# A nanobody against Bowdeniella nasicola thioredoxin

Target thioredoxin: MRLLKKLLGVDKPTVTVEATEETLAELVTARKLVLVDFWATWCGPCTRFSPIFEDVAKSLADDDTVGFVAVDIDQCPQAAAEYGIQSVPTVLAFVDGTPTAQMGPGSRAQLEAFIAKLHGVAGVC

Starting nanobody: QVQLQESGGGLVQAGGSLRLSCAASGSSISGNYAGWYRQAPGKQREFVAISYKGGTKYAGSVKGRFTISRDNAKNTVYLQMNSLEPEDTAVYYCNVFDDGRRYWGQGTQVTVSA

Structure prediction before any mutation:
Amino acid sequence: MRLLKKLLGVDKPTVTVEATEETLAELVTARKLVLVDFWATWCGPCTRFSPIFEDVAKSLADDDTVGFVAVDIDQCPQAAAEYGIQSVPTVLAFVDGTPTAQMGPGSRAQLEAFIAKLHGVAGVC
Amino acid sequence: QVQLQESGGGLVQAGGSLRLSCAASGSSISGNYAGWYRQAPGKQREFVAISYKGGTKYAGSVKGRFTISRDNAKNTVYLQMNSLEPEDTAVYYCNVFDDGRRYWGQGTQVTVSA
Repeated sequence: MRLLKKLLGVDKPTVTVEATEETLAELVTARKLVLVDFWATWCGPCTRFSPIFEDVAKSLADDDTVGFVAVDIDQCPQAAAEYGIQSVPTVLAFVDGTPTAQMGPGSRAQLEAFIAKLHGVAGVC
Repeated sequence: QVQLQESGGGLVQAGGSLRLSCAASGSSISGNYAGWYRQAPGKQREFVAISYKGGTKYAGSVKGRFTISRDNAKNTVYLQMNSLEPEDTAVYYCNVFDDGRRYWGQGTQVTVSA
């Protein structure tokens, strides 16, 4: 098991799915609750928030009712404009494929509270 | 305080060219995300071109015909539009991100006649 974990790169897997202009629509309907992190490489606060988003995604990796998606606005300018993204980072939450709530950068506890509230709306808790 | 003013729109025949300008005040656009979007009557606003730290990106419908560029000394971003087609008729908006927040201009009308 230890050698197999080394060979599989246990320290590498991200749970968050990177979207493209073409895949985002399917990704936001794939689970009851989908969180989408809109970010950019030039965005300083994104550097601090992206690891938090991924850590929470990993903590919920076994929960098949929630999904975590990332959108680089430099690579997906149409999607960012279509969803009205006015700042980065922004987390936009989709419940049953419908944009329902958003939050800016925050602590892990704030992101977890945001998700918990939305689990109640989605009827998953 | 960030303000964007587009100019250079107008009426042009198909096959013609226009150069749009977007002058920024209240923020330096050097090295930041700057882009052009357009909206035709009855349609959603659509991406045209962006210039960012990693390079440039174009919508497929304008690639090869349009070129985004900057003049950092004038704090201005440009869109050179060549081989214009009637389908390019729209209000063109520039936008920038400054300190992680998006700002839009008021737009400039481009009309391409057959």

The site combines loops of the target (Trp42, Cys43, Ile73 to Gln75, and Ile85 to Val88) with helical residues (Gly44, Pro45, Pro77, Gln78, Ala80 and Ala81). At the start, the nanobody's CDR3 lies along target Ile85 to Val88, CDR1 meets Trp42, and CDR2 and the framework cover the region from Asp74 to Ala81. Numbering runs sequentially along each chain and follows no antibody scheme.

Every structure and effect described here is computed, and none is measured. Each step makes substitutions in the nanobody and compares the variant with the current lead, which is initially the starting sequence.

## CDR3 and its neighbors

Step 1 combines Tyr33Asp in CDR1 with Arg101Ile in CDR3, for a large predicted loss. In the lead, Tyr33 rests against target Trp42, while Arg101 only grazes target Gln86 and Ser87. The variant cannot be placed reliably on the target. It gives up an aromatic contact and a positive charge and adds a negative one, so the cause cannot be assigned to either substitution.

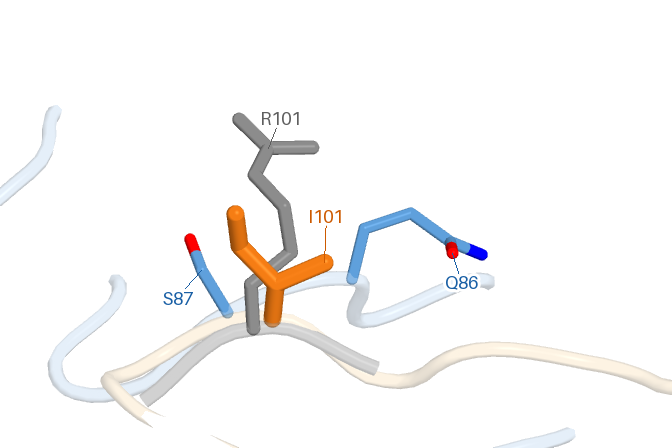
Arg101Ile near target Gln86 and Ser87, overlaid on the lead's pose, with the old side chain gray, the new one orange and target residues blue. Dashes in these pictures mark polar contacts in a single prediction; the text counts only contacts that most of the models share.

Step 2, Phe97Val in CDR3, is predicted to be very harmful. The phenylalanine ring lies against target Trp42, Ile73 and Ser87, and with valine the model finds no dependable complex. Valine is also hydrophobic, but is probably too short to span this patch.

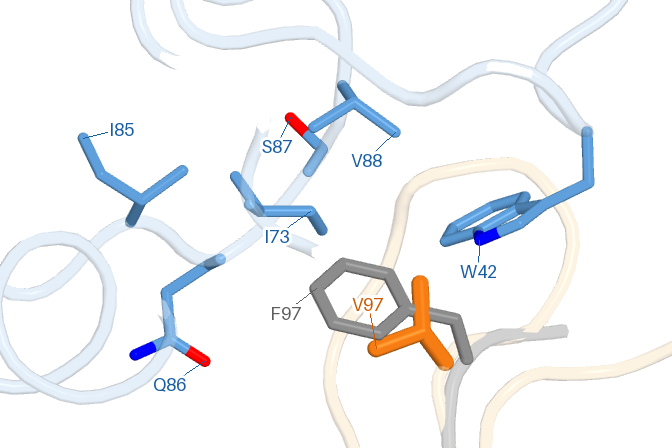
Phe97Val overlaid on the lead's pose, with target Trp42, Ile73 and Ile85 to Val88.

With Arg102Leu in step 3, the nanobody is far less likely to bind, by the model. Arg102, in CDR3, hydrogen-bonds to the backbone of target Ile85, leans against Gln86 and pairs its own backbone with that of Gln86. Leucine's side chain cannot donate a hydrogen bond, which may be part of why this variant has no well-defined placement.

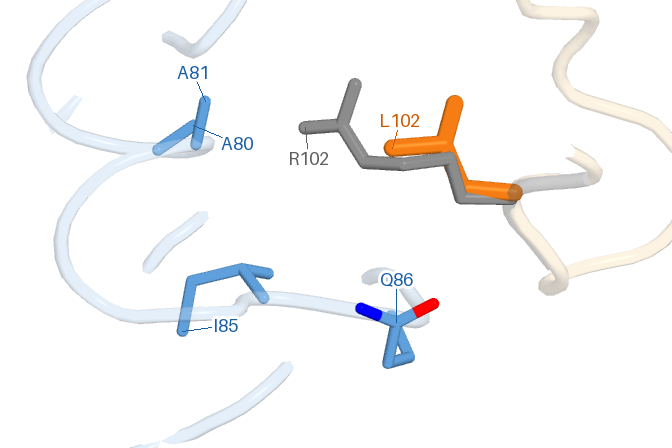
Arg102Leu overlaid on the lead's pose, with target Ala80, Ala81, Ile85 and Gln86.

Step 4 makes Gly100Asn in CDR3, and predicted affinity increases. Glycine offers only a main-chain hydrogen bond to the backbone of target Val88. Asparagine keeps that bond and also fits against target Cys43, Pro45 and Val88, so the benefit probably comes from covering more surface without disturbing the backbone pairing. This variant becomes the current lead.

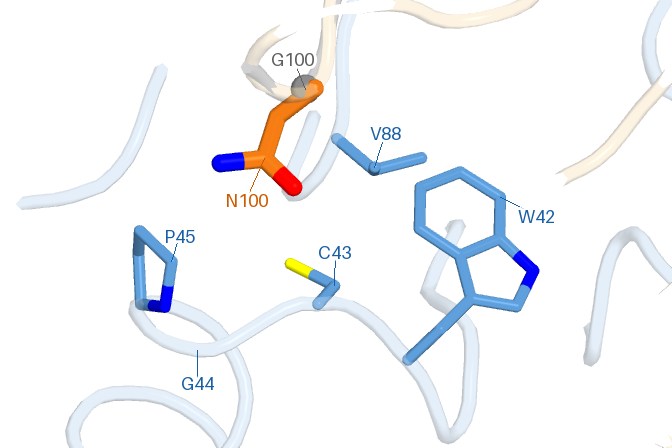
Gly100Asn with target Trp42 to Pro45 and Val88.

In step 5, Phe97Pro is predicted to bind much more weakly. Phe97 now touches target Val88 as well as Trp42, Ile73 and Ser87, whereas the proline variant yields no trustworthy complex. Proline removes the aromatic ring and restricts the backbone, and either effect could undermine CDR3.

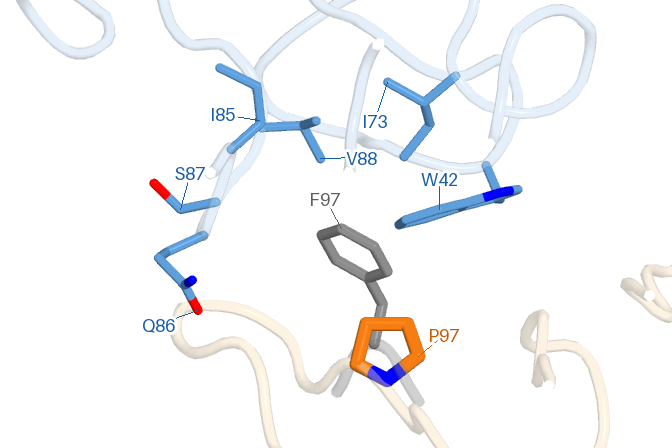
Phe97Pro overlaid on the lead's pose, with target Trp42, Ile73 and Ile85 to Val88.

Step 6 pairs Tyr52His in CDR2 with Phe97Trp and gives a predicted gain. His52 stays against target Asp74 but lacks the tyrosine's hydrogen bond to Gln75. Trp97 retains the phenylalanine's partners and extends to target Ile85 and Gln86, while nanobody Asn100 loses touch with target Pro45. The broader indole ring is a plausible source of the gain, although this step alone cannot separate the substitutions. Both are carried forward.

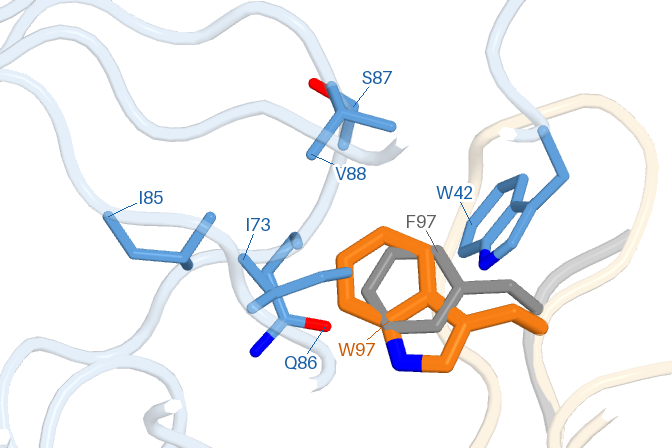
Phe97Trp with target Trp42, Ile73 and Ile85 to Val88.

Step 7 introduces Arg102Gly, and predicted affinity decreases. The backbone pairing with target Gln86 survives, but the hydrogen bond to Ile85 and the packing against Gln86 are gone. The arginine side chain therefore seems to contribute something beyond the main-chain bond.

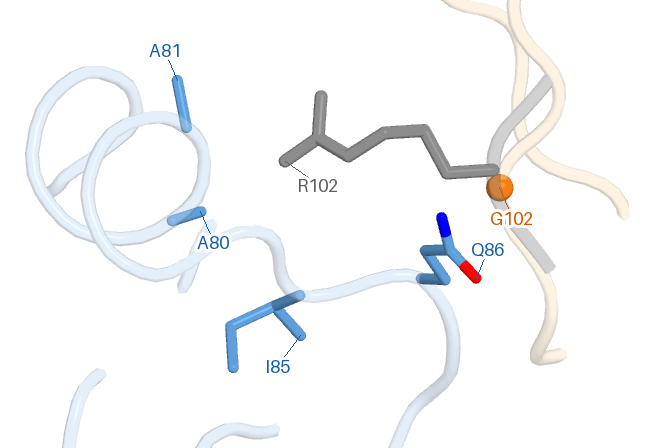
Arg102Gly with target Ala80, Ala81, Ile85 and Gln86.

## The surface from Trp42 to Pro77

Lys57Arg in CDR2 and Asn100Leu together make step 8, a large predicted loss. Where Lys57 touches target Pro77, arginine lies against Gln75 and hydrogen-bonds to the backbones of Asp74 and Gln75. Leu100 keeps the backbone bond to target Val88 and the contact with Cys43, but trades packing against Val88 for Trp42 and Pro45. The whole nanobody moves somewhat on the target. The new contacts may come at the expense of the overall fit, though neither substitution can be singled out.

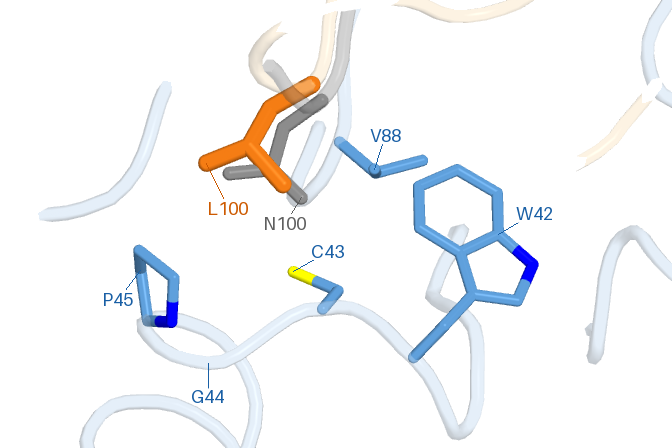
Asn100Leu with target Trp42 to Pro45 and Val88.

Step 9, Tyr33Asn, is predicted to bind much more tightly. In the current lead, Tyr33 makes only glancing contact with target Trp42, Ile73, Asp74 and Pro77. Asparagine replaces this with a hydrogen bond to Asp74. A small neutral donor appears to suit that acidic residue better than a bulky, loosely seated ring does. The same carboxylate might repel the Asp33 of step 1, although that variant also differs elsewhere. Asn33 is adopted into the lead.

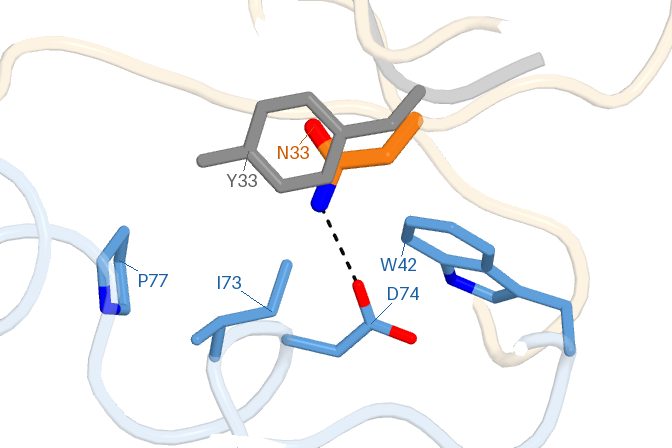
Tyr33Asn with target Trp42, Ile73, Asp74 and Pro77.

## The strand from Ile85 to Val88 and its surroundings

Trp97Gln, in step 10, is predicted to be very harmful. Tryptophan bridges target Trp42, Ile73 and the whole stretch from Ile85 to Val88, while glutamine leaves the model without a credible binding arrangement. A flexible polar side chain is presumably a poor replacement for a broad ring on this largely nonpolar patch.

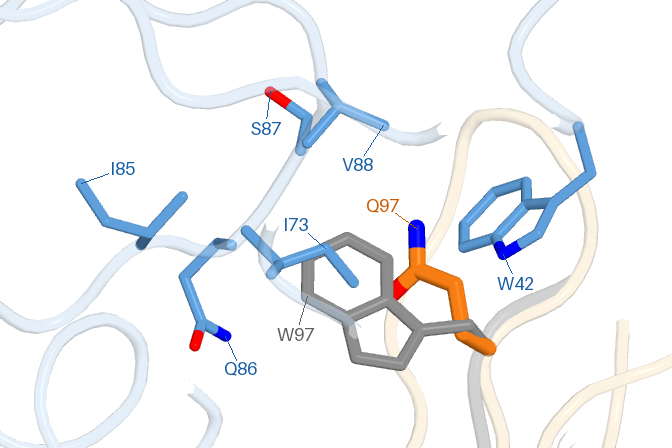
Trp97Gln overlaid on the lead's pose, with target Trp42, Ile73 and Ile85 to Val88.

Step 11 restores the original residue with Trp97Phe, and the variant is predicted to bind more weakly. Phenylalanine still reaches target Trp42 and Ile73 but loses Ile85 to Val88. Because nothing else is substituted, this step shows that the model prefers tryptophan in this background, probably because it covers both sides of the patch.

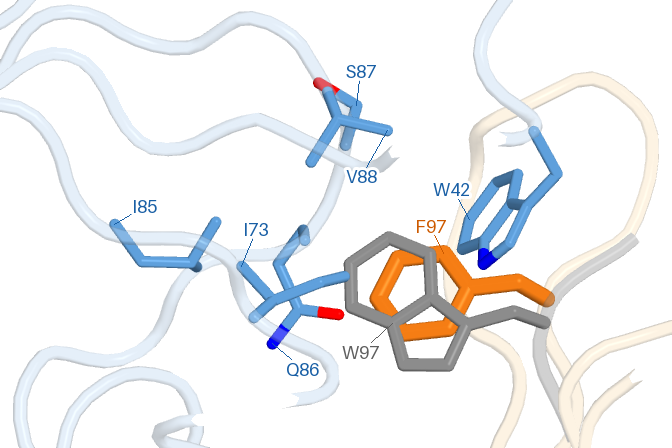
Trp97Phe with target Trp42, Ile73 and Ile85 to Val88.

In step 12, Ile50Phe in CDR2 accompanies Arg102Lys, and predicted affinity decreases sharply. Phe50 meets target Asp74 and Pro77, as isoleucine does. Lys102 keeps the backbone pairing and packing with target Gln86 but misses the hydrogen bond to Ile85.

Elsewhere, nanobody Trp104 gains a hydrogen bond to target Gln86, but Phe47 loses its backbone bond to target Gln78, Trp97 separates from target Ile85, and Asn100 no longer presses against target Val88. The interface seems to loosen in several places, and either substitution could be responsible.

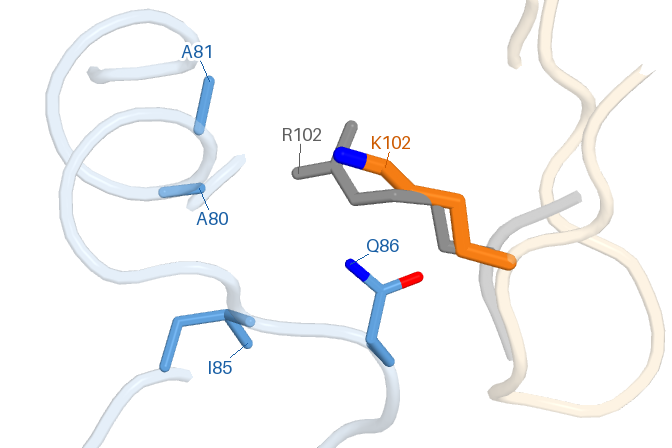
Arg102Lys with target Ala80, Ala81, Ile85 and Gln86.

Step 13 combines Trp97Phe with Asn100Gly, giving a large predicted loss. Phe97 again reaches only target Trp42 and Ile73. Gly100 holds the backbone bond to target Val88 but has no side chain to set against Cys43 and Val88. The loss exceeds that from Trp97Phe alone, which supports a separate contribution from Asn100.

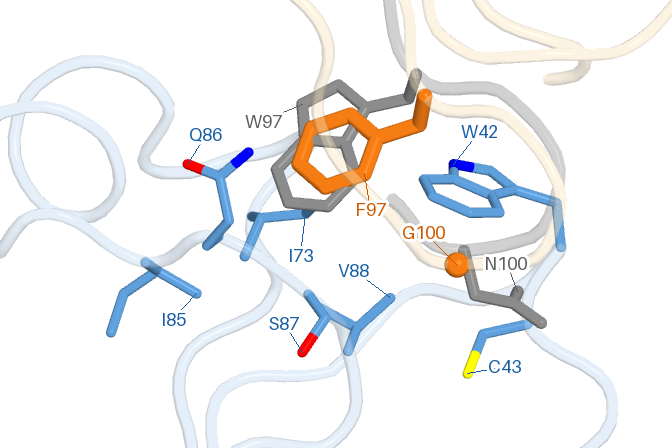
Trp97Phe and Asn100Gly with target Trp42, Cys43, Ile73 and Ile85 to Val88.

## The edges of the interface

Step 14, Arg101Lys, is predicted to be harmless, with essentially no change in binding. Both side chains are long and positively charged, and both merely brush target Gln86 and Ser87. With no gain, the current lead keeps arginine.

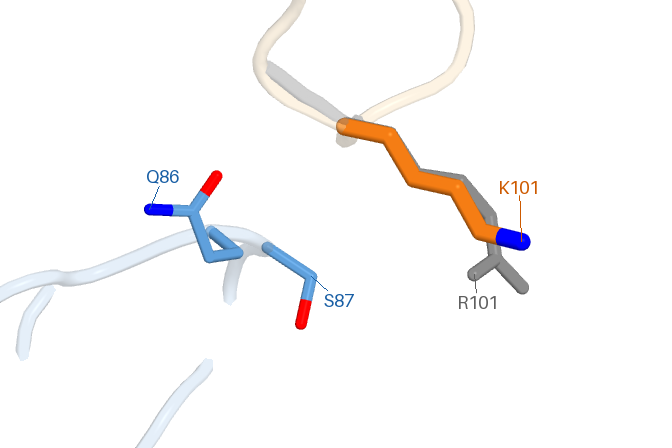
Arg101Lys with target Gln86 and Ser87.

With Ile50Met and Arg101Asn, the variant in step 15 is much less likely to bind, by the model. Unlike isoleucine, which sits against target Asp74 and Pro77, Met50 has no persistent partner, and nearby nanobody His52 also lets go of Asp74. Asn101 only skims target Gln86. CDR2 appears to lose some of its hold, but the substitutions cannot be judged separately.

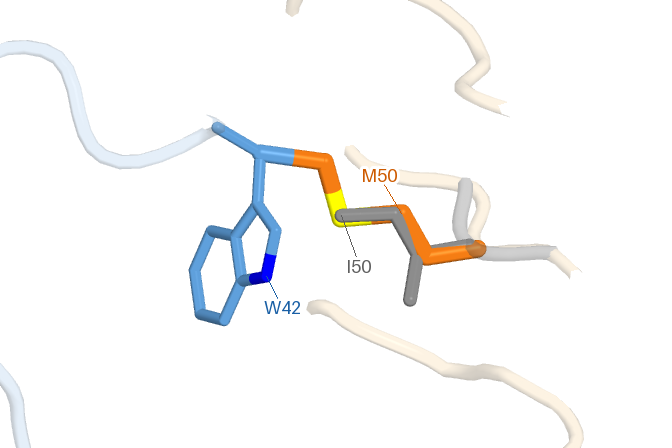
Ile50Met with target Trp42, the lead overlaid on the variant's pose.

Step 16 pairs Ile50Met with Arg101Ser and is predicted to be harmful, though less so than step 15. Here Met50 does meet target Asp74 and Pro77, and Ser101 grazes Gln86 and Ser87 as arginine does. These contacts do not explain the loss. The variants of steps 15 and 16 differ only at nanobody position 101, suggesting that it matters despite its light contact.

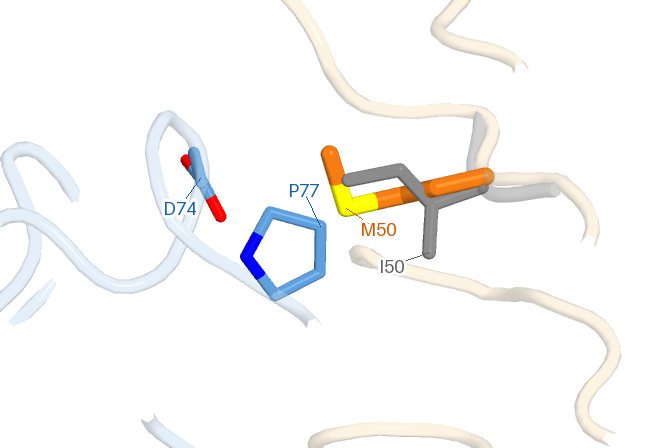
Ile50Met with target Asp74 and Pro77.

In step 17, Arg101Tyr alone brings a large predicted loss. The nanobody adopts a different orientation, with Tyr101 far from target Gln86 and Ser87 and loosely touching the target's Thr100, Ala101 and Lys117. Arginine's faint contacts cannot account for this. Its charge or its influence on the shape of CDR3 may matter, which would fit the tolerance for lysine.

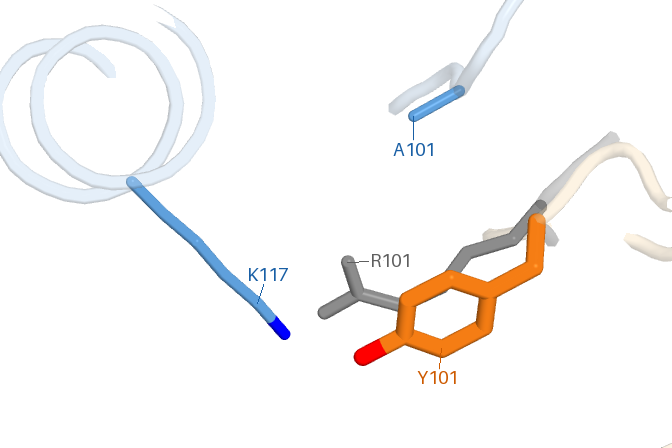
Arg101Tyr with target Ala101 and Lys117, the lead overlaid on the variant's pose.

Step 18 makes Ile50Lys, and predicted affinity decreases. Lysine preserves the contacts with target Asp74 and Pro77 and adds both a salt bridge to Asp74 and a hydrogen bond to its backbone. Meanwhile, nanobody Lys57 loses contact with target Gln75. The cost of stripping water from a flexible, charged side chain may outweigh the new bonds, so a salt bridge does not guarantee a gain.

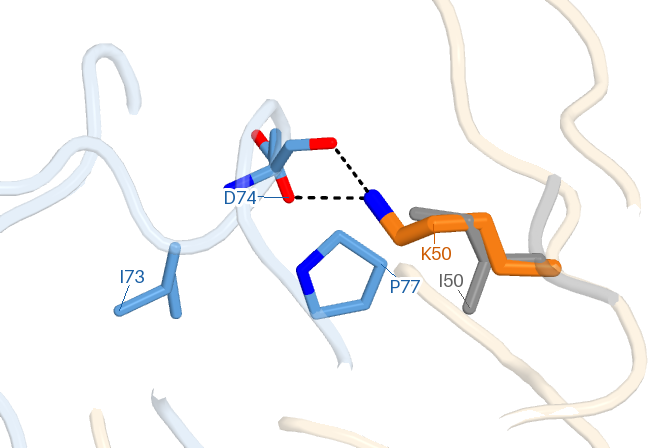
Ile50Lys with target Ile73, Asp74 and Pro77.

Arg102His, in step 19, is predicted to bind far more weakly. Arginine's bonds to target Ile85 and Gln86 disappear as the nanobody settles in another position. His102 lies against the target's Leu92 and Pro99 to Ala101, pairs with the backbone of target Thr100 and hydrogen-bonds to target Gln102. Histidine probably lacks the reach to replace arginine at the original site, and the new contacts do not compensate.

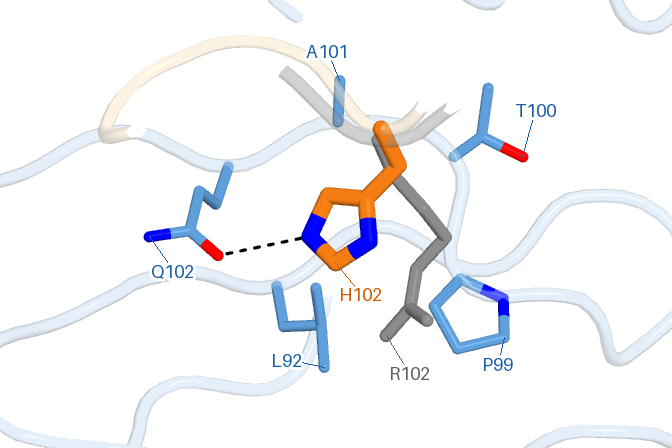
Arg102His with target Leu92 and Pro99 to Gln102, the lead overlaid on the variant's pose.

## The design as a whole

The best design overall is the lead from step 9, which carries Tyr33Asn, Tyr52His, Phe97Trp and Gly100Asn. It is predicted to bind much more tightly than the starting nanobody, and its interface is modelled with confidence.

Final nanobody: QVQLQESGGGLVQAGGSLRLSCAASGSSISGNNAGWYRQAPGKQREFVAISHKGGTKYAGSVKGRFTISRDNAKNTVYLQMNSLEPEDTAVYYCNVWDDNRRYWGQGTQVTVSA

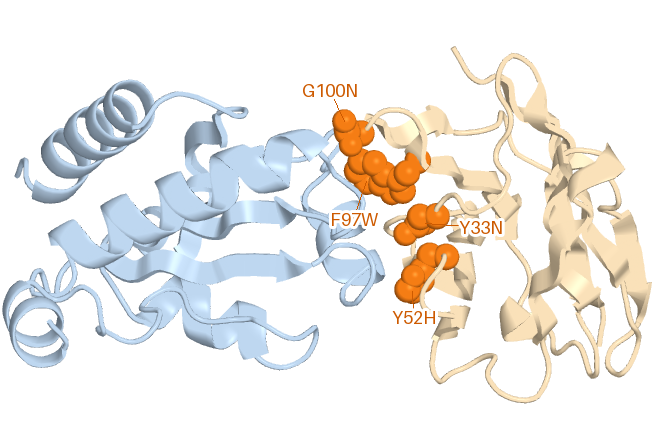
The final complex, with the target pale blue, the nanobody pale orange and the side chains that differ from the start as orange spheres.

## What the target asks of a binder

The predictions favor a large aromatic residue at nanobody position 97, with tryptophan spanning target Trp42, Ile73 and Ile85 to Val88. Phenylalanine does less well, and valine, proline and glutamine are strongly disfavored. CDR3 also pairs its backbone with the target's at Val88 and Gln86, through positions 100 and 102. At 100, asparagine is preferred to glycine, apparently for its fit against target Cys43 and Val88. At 102, arginine is the only residue tried that hydrogen-bonds to the backbone of target Ile85.

Around target Asp74, the model favors a small neutral donor, asparagine, at nanobody position 33. It also favors keeping the branched, nonpolar isoleucine at 50, against target Asp74 and Pro77. Nanobody His52 and Lys57 and the framework residues Tyr37 and Phe47 complete the surface facing target Asp74 to Ala81, although their individual contributions are not isolated. Position 101 does best with arginine or lysine.

The predictions argue against shrinking residue 97, replacing Arg102, placing tyrosine at 101, or putting lysine at 50 for the sake of a salt bridge. They favor added contacts that leave the existing fit and backbone pairing in place.